Designing a nanobody against UPF0102 protein DDW79_02590

A negatively charged glutamate, in a loop just past a helix, marks the binding site on the target, UPF0102 protein DDW79_02590 from Chloroflexota. The site also includes several tyrosines and nonpolar strand residues.

Target sequence: MGTKKQELGRWGEQVASDYLSQKGYEIIGRNIQTPHGEIDILASLEQTLIFIEVKTRTNTLYGDPENSITSRKLIHMEESAGYYIQNTEYTGTWQCDVIAILKLATKPHEIVHFENVIS

Starting nanobody (VHH): QVQLVESGGGSVQAGGSLRLSCAASGSTFRLITMGWYRQAPGKQRELVAAIDVVGTPKYADFVKGRFTISRDNAKNTVYLQMNSLKPEDTAVYYCKAIDGGSGGSVPPQEYWGQGTQVTVSS

In silico complex, binder last:
Amino acid sequence: MGTKKQELGRWGEQVASDYLSQKGYEIIGRNIQTPHGEIDILASLEQTLIFIEVKTRTNTLYGDPENSITSRKLIHMEESAGYYIQNTEYTGTWQCDVIAILKLATKPHEIVHFENVIS
Amino acid sequence: QVQLVESGGGSVQAGGSLRLSCAASGSTFRLITMGWYRQAPGKQRELVAAIDVVGTPKYADFVKGRFTISRDNAKNTVYLQMNSLKPEDTAVYYCKAIDGGSGGSVPPQEYWGQGTQVTVSS
């Protein structure tokens, strides 16, 4: 029995990857490890490198800490992106995004894409 | 696990041209940076040109205007078009690539090709 949370996360990353591809992003990598955390998806669009955090949930929201984007998570995203940029010698434009996915049992899932969340 | 194979080296007279190619295999990620370094006998290996995954090139001061780097992301291949070659360009040219890490890989890894000889005679 793999955890339902792990299975939900894998499903959500695939949904996000498909969404990004359909929007014209090129997927560069997934599940990239850094000392500051994992980059869920790395993509590019229009000469910009985009670091993507994927959040997937199954409930409708209010007060659920697991569904919120915290200041601490944003700091970890920025630190992970900074590590990656420094260690790959990339000098171009980049940003961090969040893709939030609500998995619904009997309806199509819902996707919200928050662009450039650390600017 | 990433393997880089260079080709296109050889001998030419000064003023001539060569095109180097470097094909990469075995990566589960796009290679974030690919480029060319060279090493002449008795000298340190030095950057010639590099190009990132979104297509932005960088050149060493000594090659601007004579060499052009390009890449084909679909083929994981980088090219170096070398024009107006000079005897001082004689060196072994090495392909370098940076893999941005696969799941479980920290930090990013560098890969080098075997090198291809370029000889420019007067």
């Amino acid at each position: 029995m793999g955890t339902k949370k792990q299975e939900l996360g894998r499903w959500g990353e695939q949904v996000a990857s498909d969404y990004l591809s359909q929007k014209g992003y090129e997927i560069i990598g997934r599940n990239i490890q850094t000392p500051h955390g994992e980059i869920d998806i790395l993509a590019s669009l229009e000469q910009t490198l985009i670091f993507i955090e994927v959040k997937t949930r199954t409930n409708t929201l209010y007060g659920d800490p697991e569904n919120s984007i915290t200041s601490r998570k944003l700091i970890h995203m920025e630190e992970s992106a900074g590590y990656y940029i420094q260690n790959t010698e990339y000098t171009g434009t980049w940003q961090c995004d969040v893709i939030a996915i609500l998995k619904l049992a009997t309806k199509p899932h819902e996707i919200v894409h928050f662009e450039n969340v650390i600017s | 696990q990433v393997q880089l194979v260079e080709s296109g080296g050889g001998s030419v007279q000064a003023g001539g041209s060569l095109r180097l190619s470097c094909a990469a295999s075995g990566s589960t990620f796009r290679l974030i940076t690919m480029g060319w370094y060279r090493q002449a006998p008795g000298k340190q290996r030095e950057l010639v040109a590099a190009i990132d995954v979104v297509g932005t090139p960088k050149y060493a001061d000594f090659v601007k205007g004579r060499f052009t780097i390009s890449r084909d992301n679909a083929k994981n291949t980088v090219y170096l078009q070398m024009n107006s070659l000079k005897p001082e360009d004689t060196a072994v040219y090495y392909c370098k690539a940076i893999d941005g890490g696969s799941g479980g890989s920290v930090p990013p890894q560098e890969y080098w090709g075997q090198g291809t000889q370029v000889t420019v005679s007067s």

All structures and binding outcomes here come from computed predictions, not measurements. Numbering is sequential along each chain, with no antibody scheme. Every swap is in the binder's recognition loops (CDR1 to CDR3), and each variant is built on and compared with the best design so far.

1. Problem: Which direction does predicted binding move with K96S+S102Q? Solution: Sharply downward. In CDR3, K96 forms a salt bridge with target E89, while S102 grazes target N31. Serine cannot supply that charge, which may matter, but the variant has no reliable pose and neither swap is tested alone.

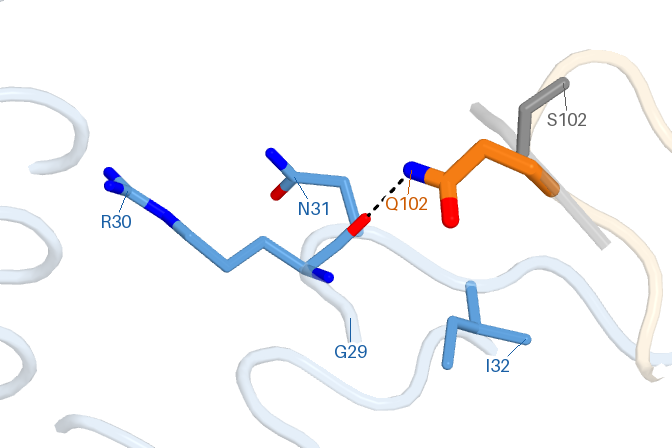
S102Q, with the old side chain gray, the new one orange, and target G29, R30, N31 and I32 blue. Only one of the repeated predictions is pictured each time, with dashes for its possible hydrogen bonds; the text follows the consensus of the predictions, so the two can differ.

2. Problem: True or false: T33K boosts predicted affinity. Solution: False; it goes down. T33 in CDR1 hydrogen-bonds to the backbone of target T88. The longer lysine may be unable to keep that bond, though the new complex is too uncertain to tell.

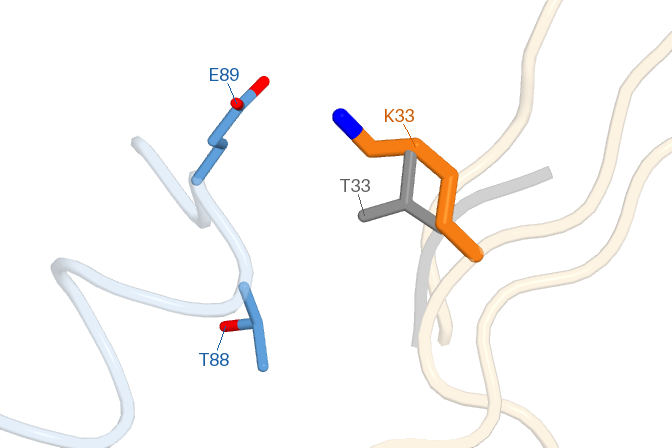
T33K beside target T88 and E89.

3. Problem: Does I32M+G103D reduce predicted affinity? Solution: Yes, greatly. Binder I32 in CDR1 rests against target Y84 and T88, and G103 in CDR3 skims target R30 and N31. Without a dependable pose for the variant, the contacts cannot show whether the flexible methionine or the added charge is responsible.

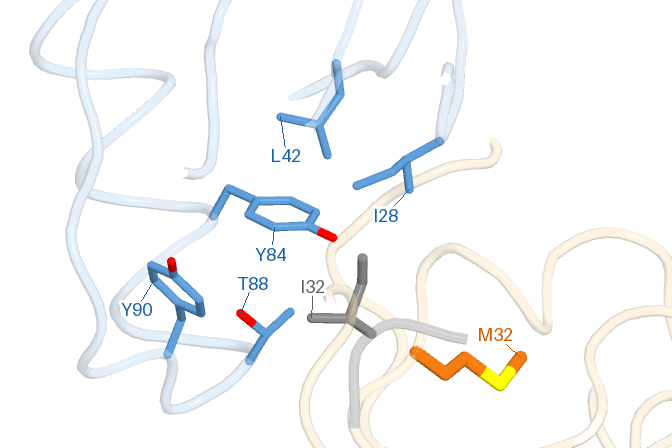
I32M among target I28, L42, Y84, T88 and Y90.

4. Problem: In predicted binding, is K96R+P108F an improvement or a regression? Solution: An improvement, and both CDR3 swaps carry forward. R96 keeps the salt bridge with target E89. Where proline meets target N87 and T88, F108 also reaches Y83 and Y84, plausibly good partners for an aromatic ring. The pose shifts, and binder E110 no longer sits near the like charge of target E89. Either swap could contribute.

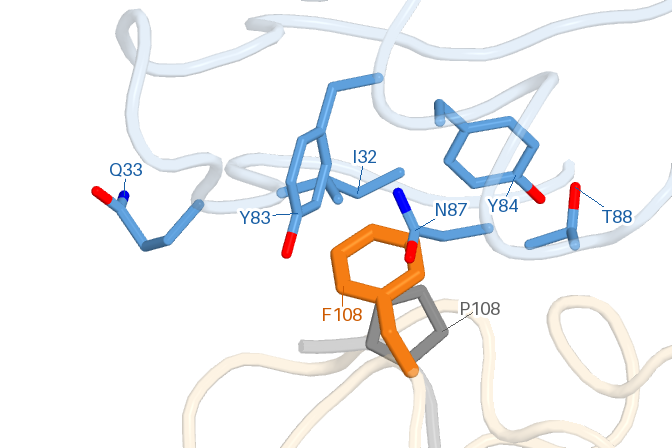
P108F with target I32, Q33, Y83, Y84, N87 and T88.

5. Problem: Which way does modelled binding move with I32P? Solution: Upward, and the swap is kept. In the shifted pose, binder I32 has no stable contact, whereas proline settles against target Y84 and T88. Binder V53 also gains target Y90. The compact, rigid ring probably helps CDR1 fit against the helix.

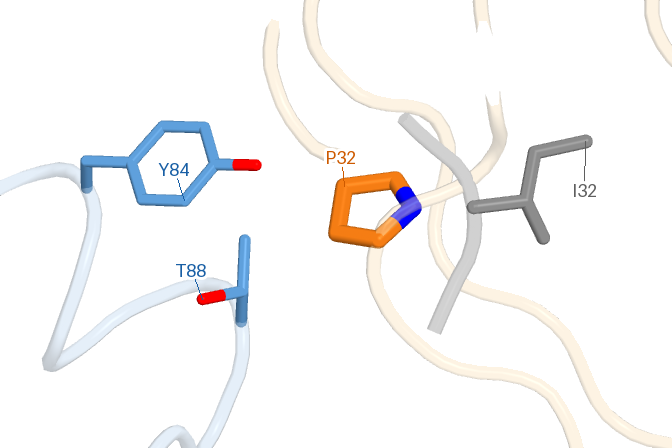
I32P beside target Y84 and T88.

6. Problem: True or false: I98P+P107L is expected to raise affinity. Solution: False; predicted affinity falls steeply. In CDR3, I98 lies against target T88 and E89, but proline retains only T88. L107 gives up P107's faint touch on target Q33. Binder V54 also loses target L49, and new contacts from binder R30 and V106 apparently fail to compensate.

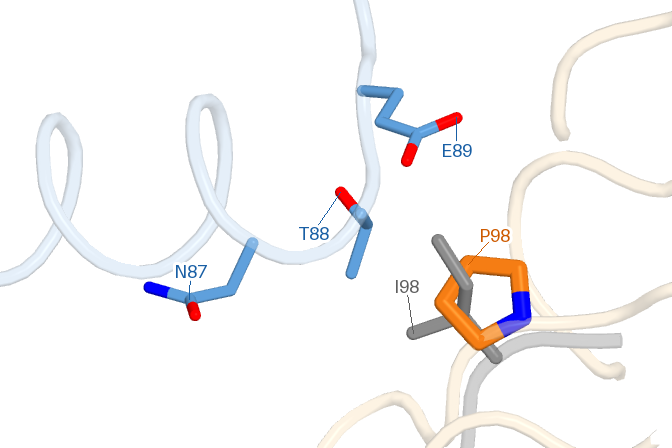
I98P with target N87, T88 and E89.

7. Problem: Does V54Y lower computed affinity? Solution: Yes, by a wide margin. V54 in CDR2 nestles among target Q47, L49 and Y90. Tyrosine may be too bulky for that space, although no trustworthy pose is available to confirm it.

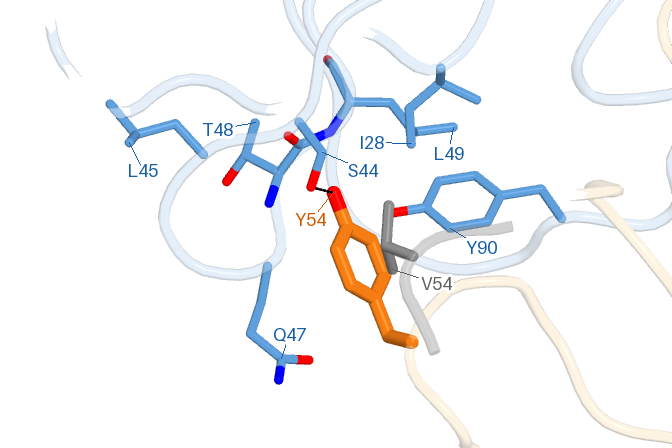
V54Y near target S44, Q47, L49 and Y90.

8. Problem: For modelled binding, is F29W+T33K a step forward or back? Solution: Forward, and both CDR1 swaps join the best design so far. F29 only brushes target R30, while the broader tryptophan covers target I28, G29 and R30. At binder position 33, the hydrogen bond moves from the backbone of target T88 to that of E89. Binder R30 gains a backbone hydrogen bond with target I28 but loses packing against E26. Since T33K alone hurts in variant 2, either tryptophan outweighs it or lysine suits the altered interface.

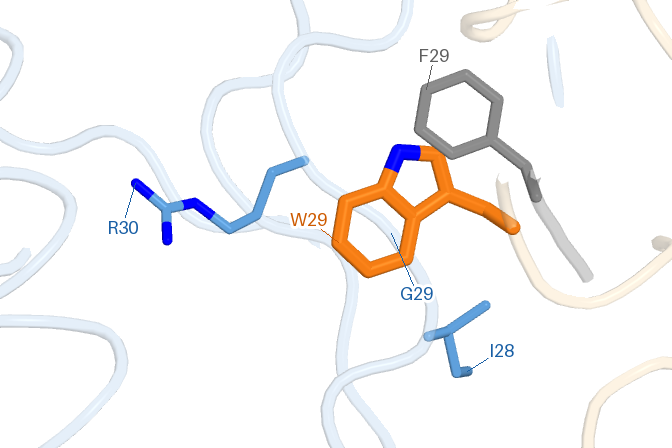
F29W beside target I28, G29 and R30.

9. Problem: Where does G55L+I98V take predicted binding? Solution: Far downward. L55 in CDR2 loses glycine's slight contact with target Q47, and the shorter V98 keeps target T88 but not E89. Nearby, binder V53 leaves target L49 and Y90, and binder T56 loses its hydrogen bond to target Q47. These losses seem to outweigh new CDR3 contacts with target G29 and R30.

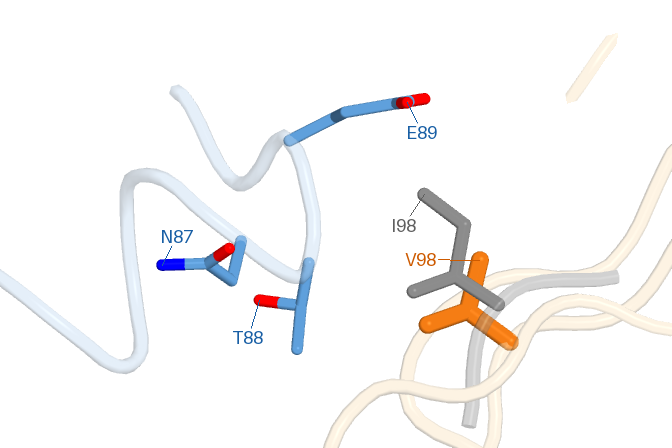
I98V with target N87, T88 and E89.

10. Problem: True or false: G103K+V106Q increases computed affinity. Solution: False; it stays about level, and the swaps are not kept. Neither CDR3 position holds a lasting contact before or after, which may explain the tolerance. Binder F108 picks up target T34 without evident benefit.

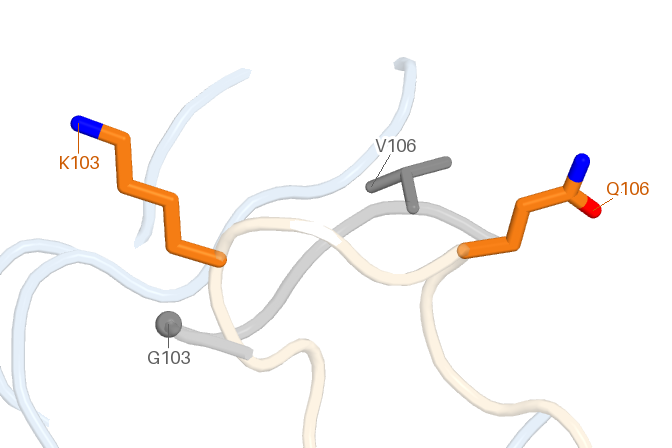
G103K+V106Q, with the old binder laid onto the new pose and no target residue close enough to draw.

11. Problem: Does I98A reduce predicted affinity? Solution: Yes, severely. Alanine loses isoleucine's packing against target T88 and E89. Binder K33 trades its hydrogen bond to the target E89 backbone for a salt bridge, and the backbone of binder F108 bonds to target Y83. This lone swap suggests that isoleucine's nonpolar reach matters more than those polar gains.

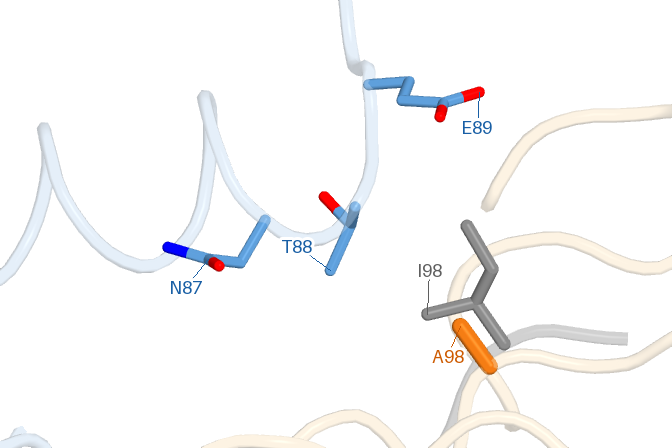
I98A near target N87, T88 and E89.

12. Problem: In computed binding, is V54T+F108W an improvement or a regression? Solution: A large regression. T54 still meets target Q47, L49 and Y90, but brings a hydroxyl into largely nonpolar surroundings. W108 keeps most of phenylalanine's contacts, losing target N87 and hydrogen-bonding to the Q33 backbone. Binder R30 loses its backbone bond with target I28, and binder V53 leaves target Y90. Polarity, bulk or both may disturb the fit.

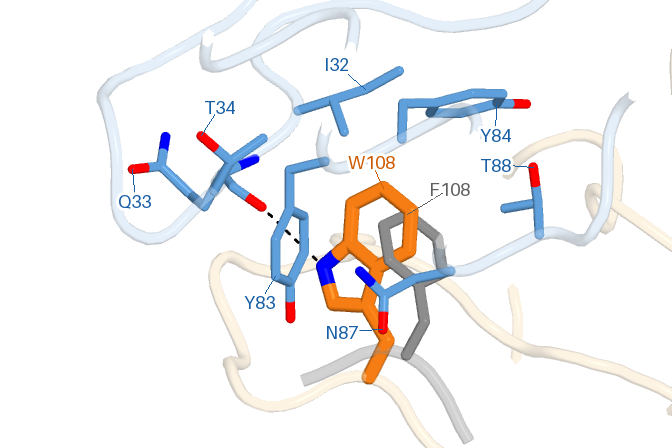
F108W among target I32, Q33, Y83, Y84, N87 and T88.

13. Problem: Which direction is binding expected to move with R96K+F108P? Solution: Steeply downward. Here lysine fails to hold arginine's salt bridge with target E89, which pairs with binder K33 instead. Proline keeps target Y83 and N87 but loses I32, Y84 and T88. Reversing variant 4 supports the value of that pair without separating its members.

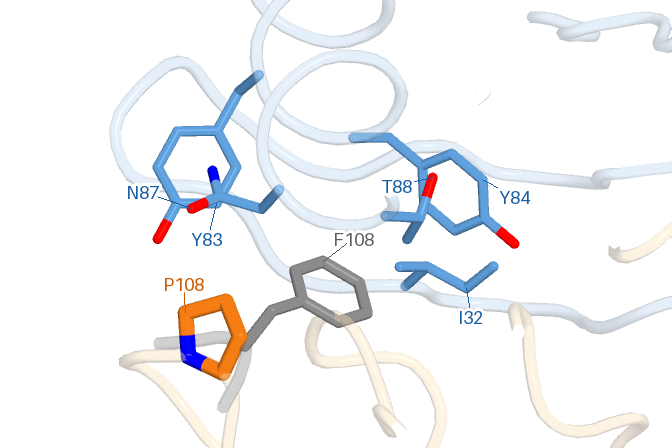
F108P with target I32, Y83, Y84, N87 and T88.

14. Problem: True or false: D52L+G104R strengthens modelled binding. Solution: False; it weakens greatly. L52 in CDR2 leans on target Y90 as aspartate does, and R104 in CDR3 merely adds target N31 to glycine's glancing contact with Q33. These contacts explain little, though binder V53's loss of target L49 and Y90 may contribute.

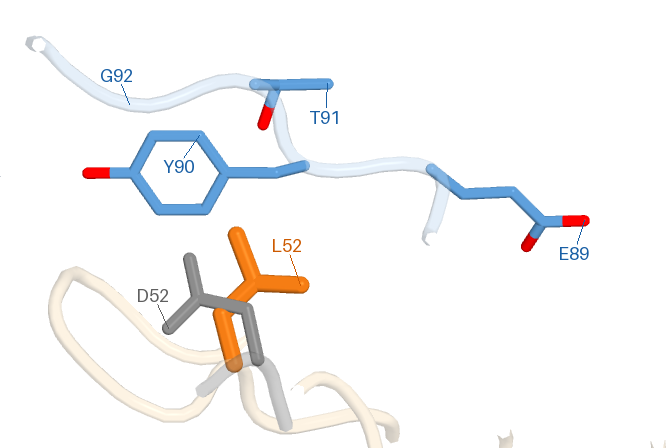
D52L beside target E89, Y90, T91 and G92.

15. Problem: Does K33T+F108P lower expected affinity? Solution: Yes, by a lot. Threonine moves the hydrogen bond from the backbone of target E89 back to T88, and proline again gives up target I32, Y84 and T88. Binder R96 is retained this time, so lost aromatic packing is a likely cause, though K33T may share the blame.

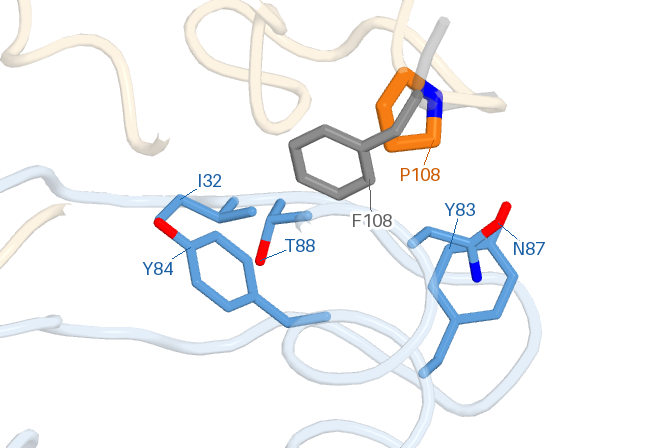
F108P near target I32, Y83, Y84, N87 and T88.

16. Problem: For predicted binding, is I98V+F108I an advance or a setback? Solution: A major setback. V98 loses target E89, and I108 retains only target Y83 and N87, adding a hydrogen bond from its backbone to Y83. Both replacements are nonpolar, which suggests that size and shape matter as well as hydrophobicity.

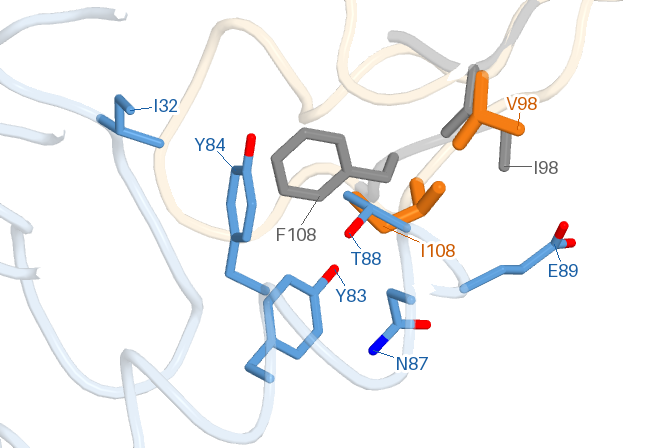
I98V+F108I with target I32, Y83, Y84, N87, T88 and E89.

17. Problem: Which way does computed binding go with P32H+F108A? Solution: Far downward. Compared with proline, H32 exchanges target T88 for I28 and adds a hydrogen bond to Y84. Of phenylalanine's partners, A108 keeps only target N87, and binder R30 loses its backbone bond with target I28. The missing ring is a plausible cause, but histidine's effect is not isolated.

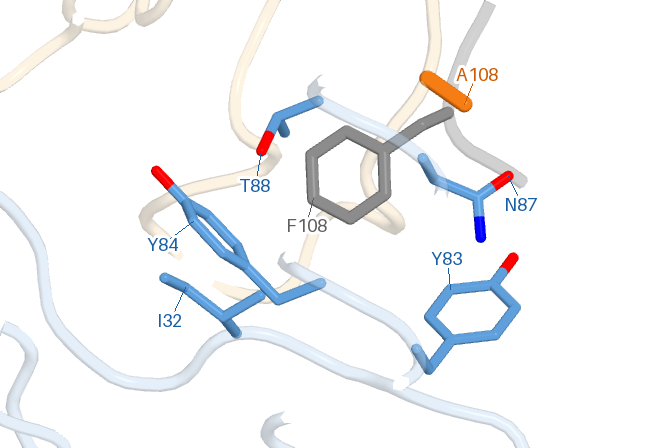
F108A among target I32, Y83, Y84, N87 and T88.

The best design overall is variant 8, carrying F29W+I32P+T33K+K96R+P108F. It is predicted to bind far better than the starting nanobody, with a confidently modelled interface.

Final sequence: QVQLVESGGGSVQAGGSLRLSCAASGSTWRLPKMGWYRQAPGKQRELVAAIDVVGTPKYADFVKGRFTISRDNAKNTVYLQMNSLKPEDTAVYYCRAIDGGSGGSVPFQEYWGQGTQVTVSS

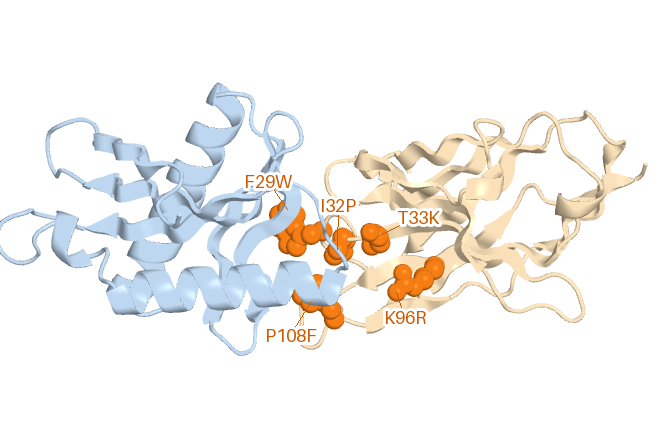
The whole final complex, with the target pale blue, the binder pale orange and side chains that differ from the start as orange spheres.

The predictions favor a binder that covers the end of the target's helix and answers the neighboring charge. That means phenylalanine at 108 against target I32, Y83, Y84, N87 and T88, a compact proline at 32 against target Y84 and T88, and isoleucine at 98 spanning target T88 and E89. Arginine at 96 pairs with target E89, while lysine at 33 bonds to its backbone, although neither is shown to help alone.

Along the target's strands, the favored design lays tryptophan 29 over target I28, G29 and R30, and binder R30 forms a salt bridge with target E26. Small nonpolar valines at 53 and 54 fit against target L49 and Y90, flanked by binder D52 on target Y90 and binder T56 bonded to target Q47.

The predictions argue most directly against shrinking binder position 98 to alanine or placing a bulky ring at 54. Every paired swap that replaces F108 also fares poorly, as do variants that pull binder V53 off target Y90. Longer polar side chains at binder positions 103 and 106 bring no predicted gain.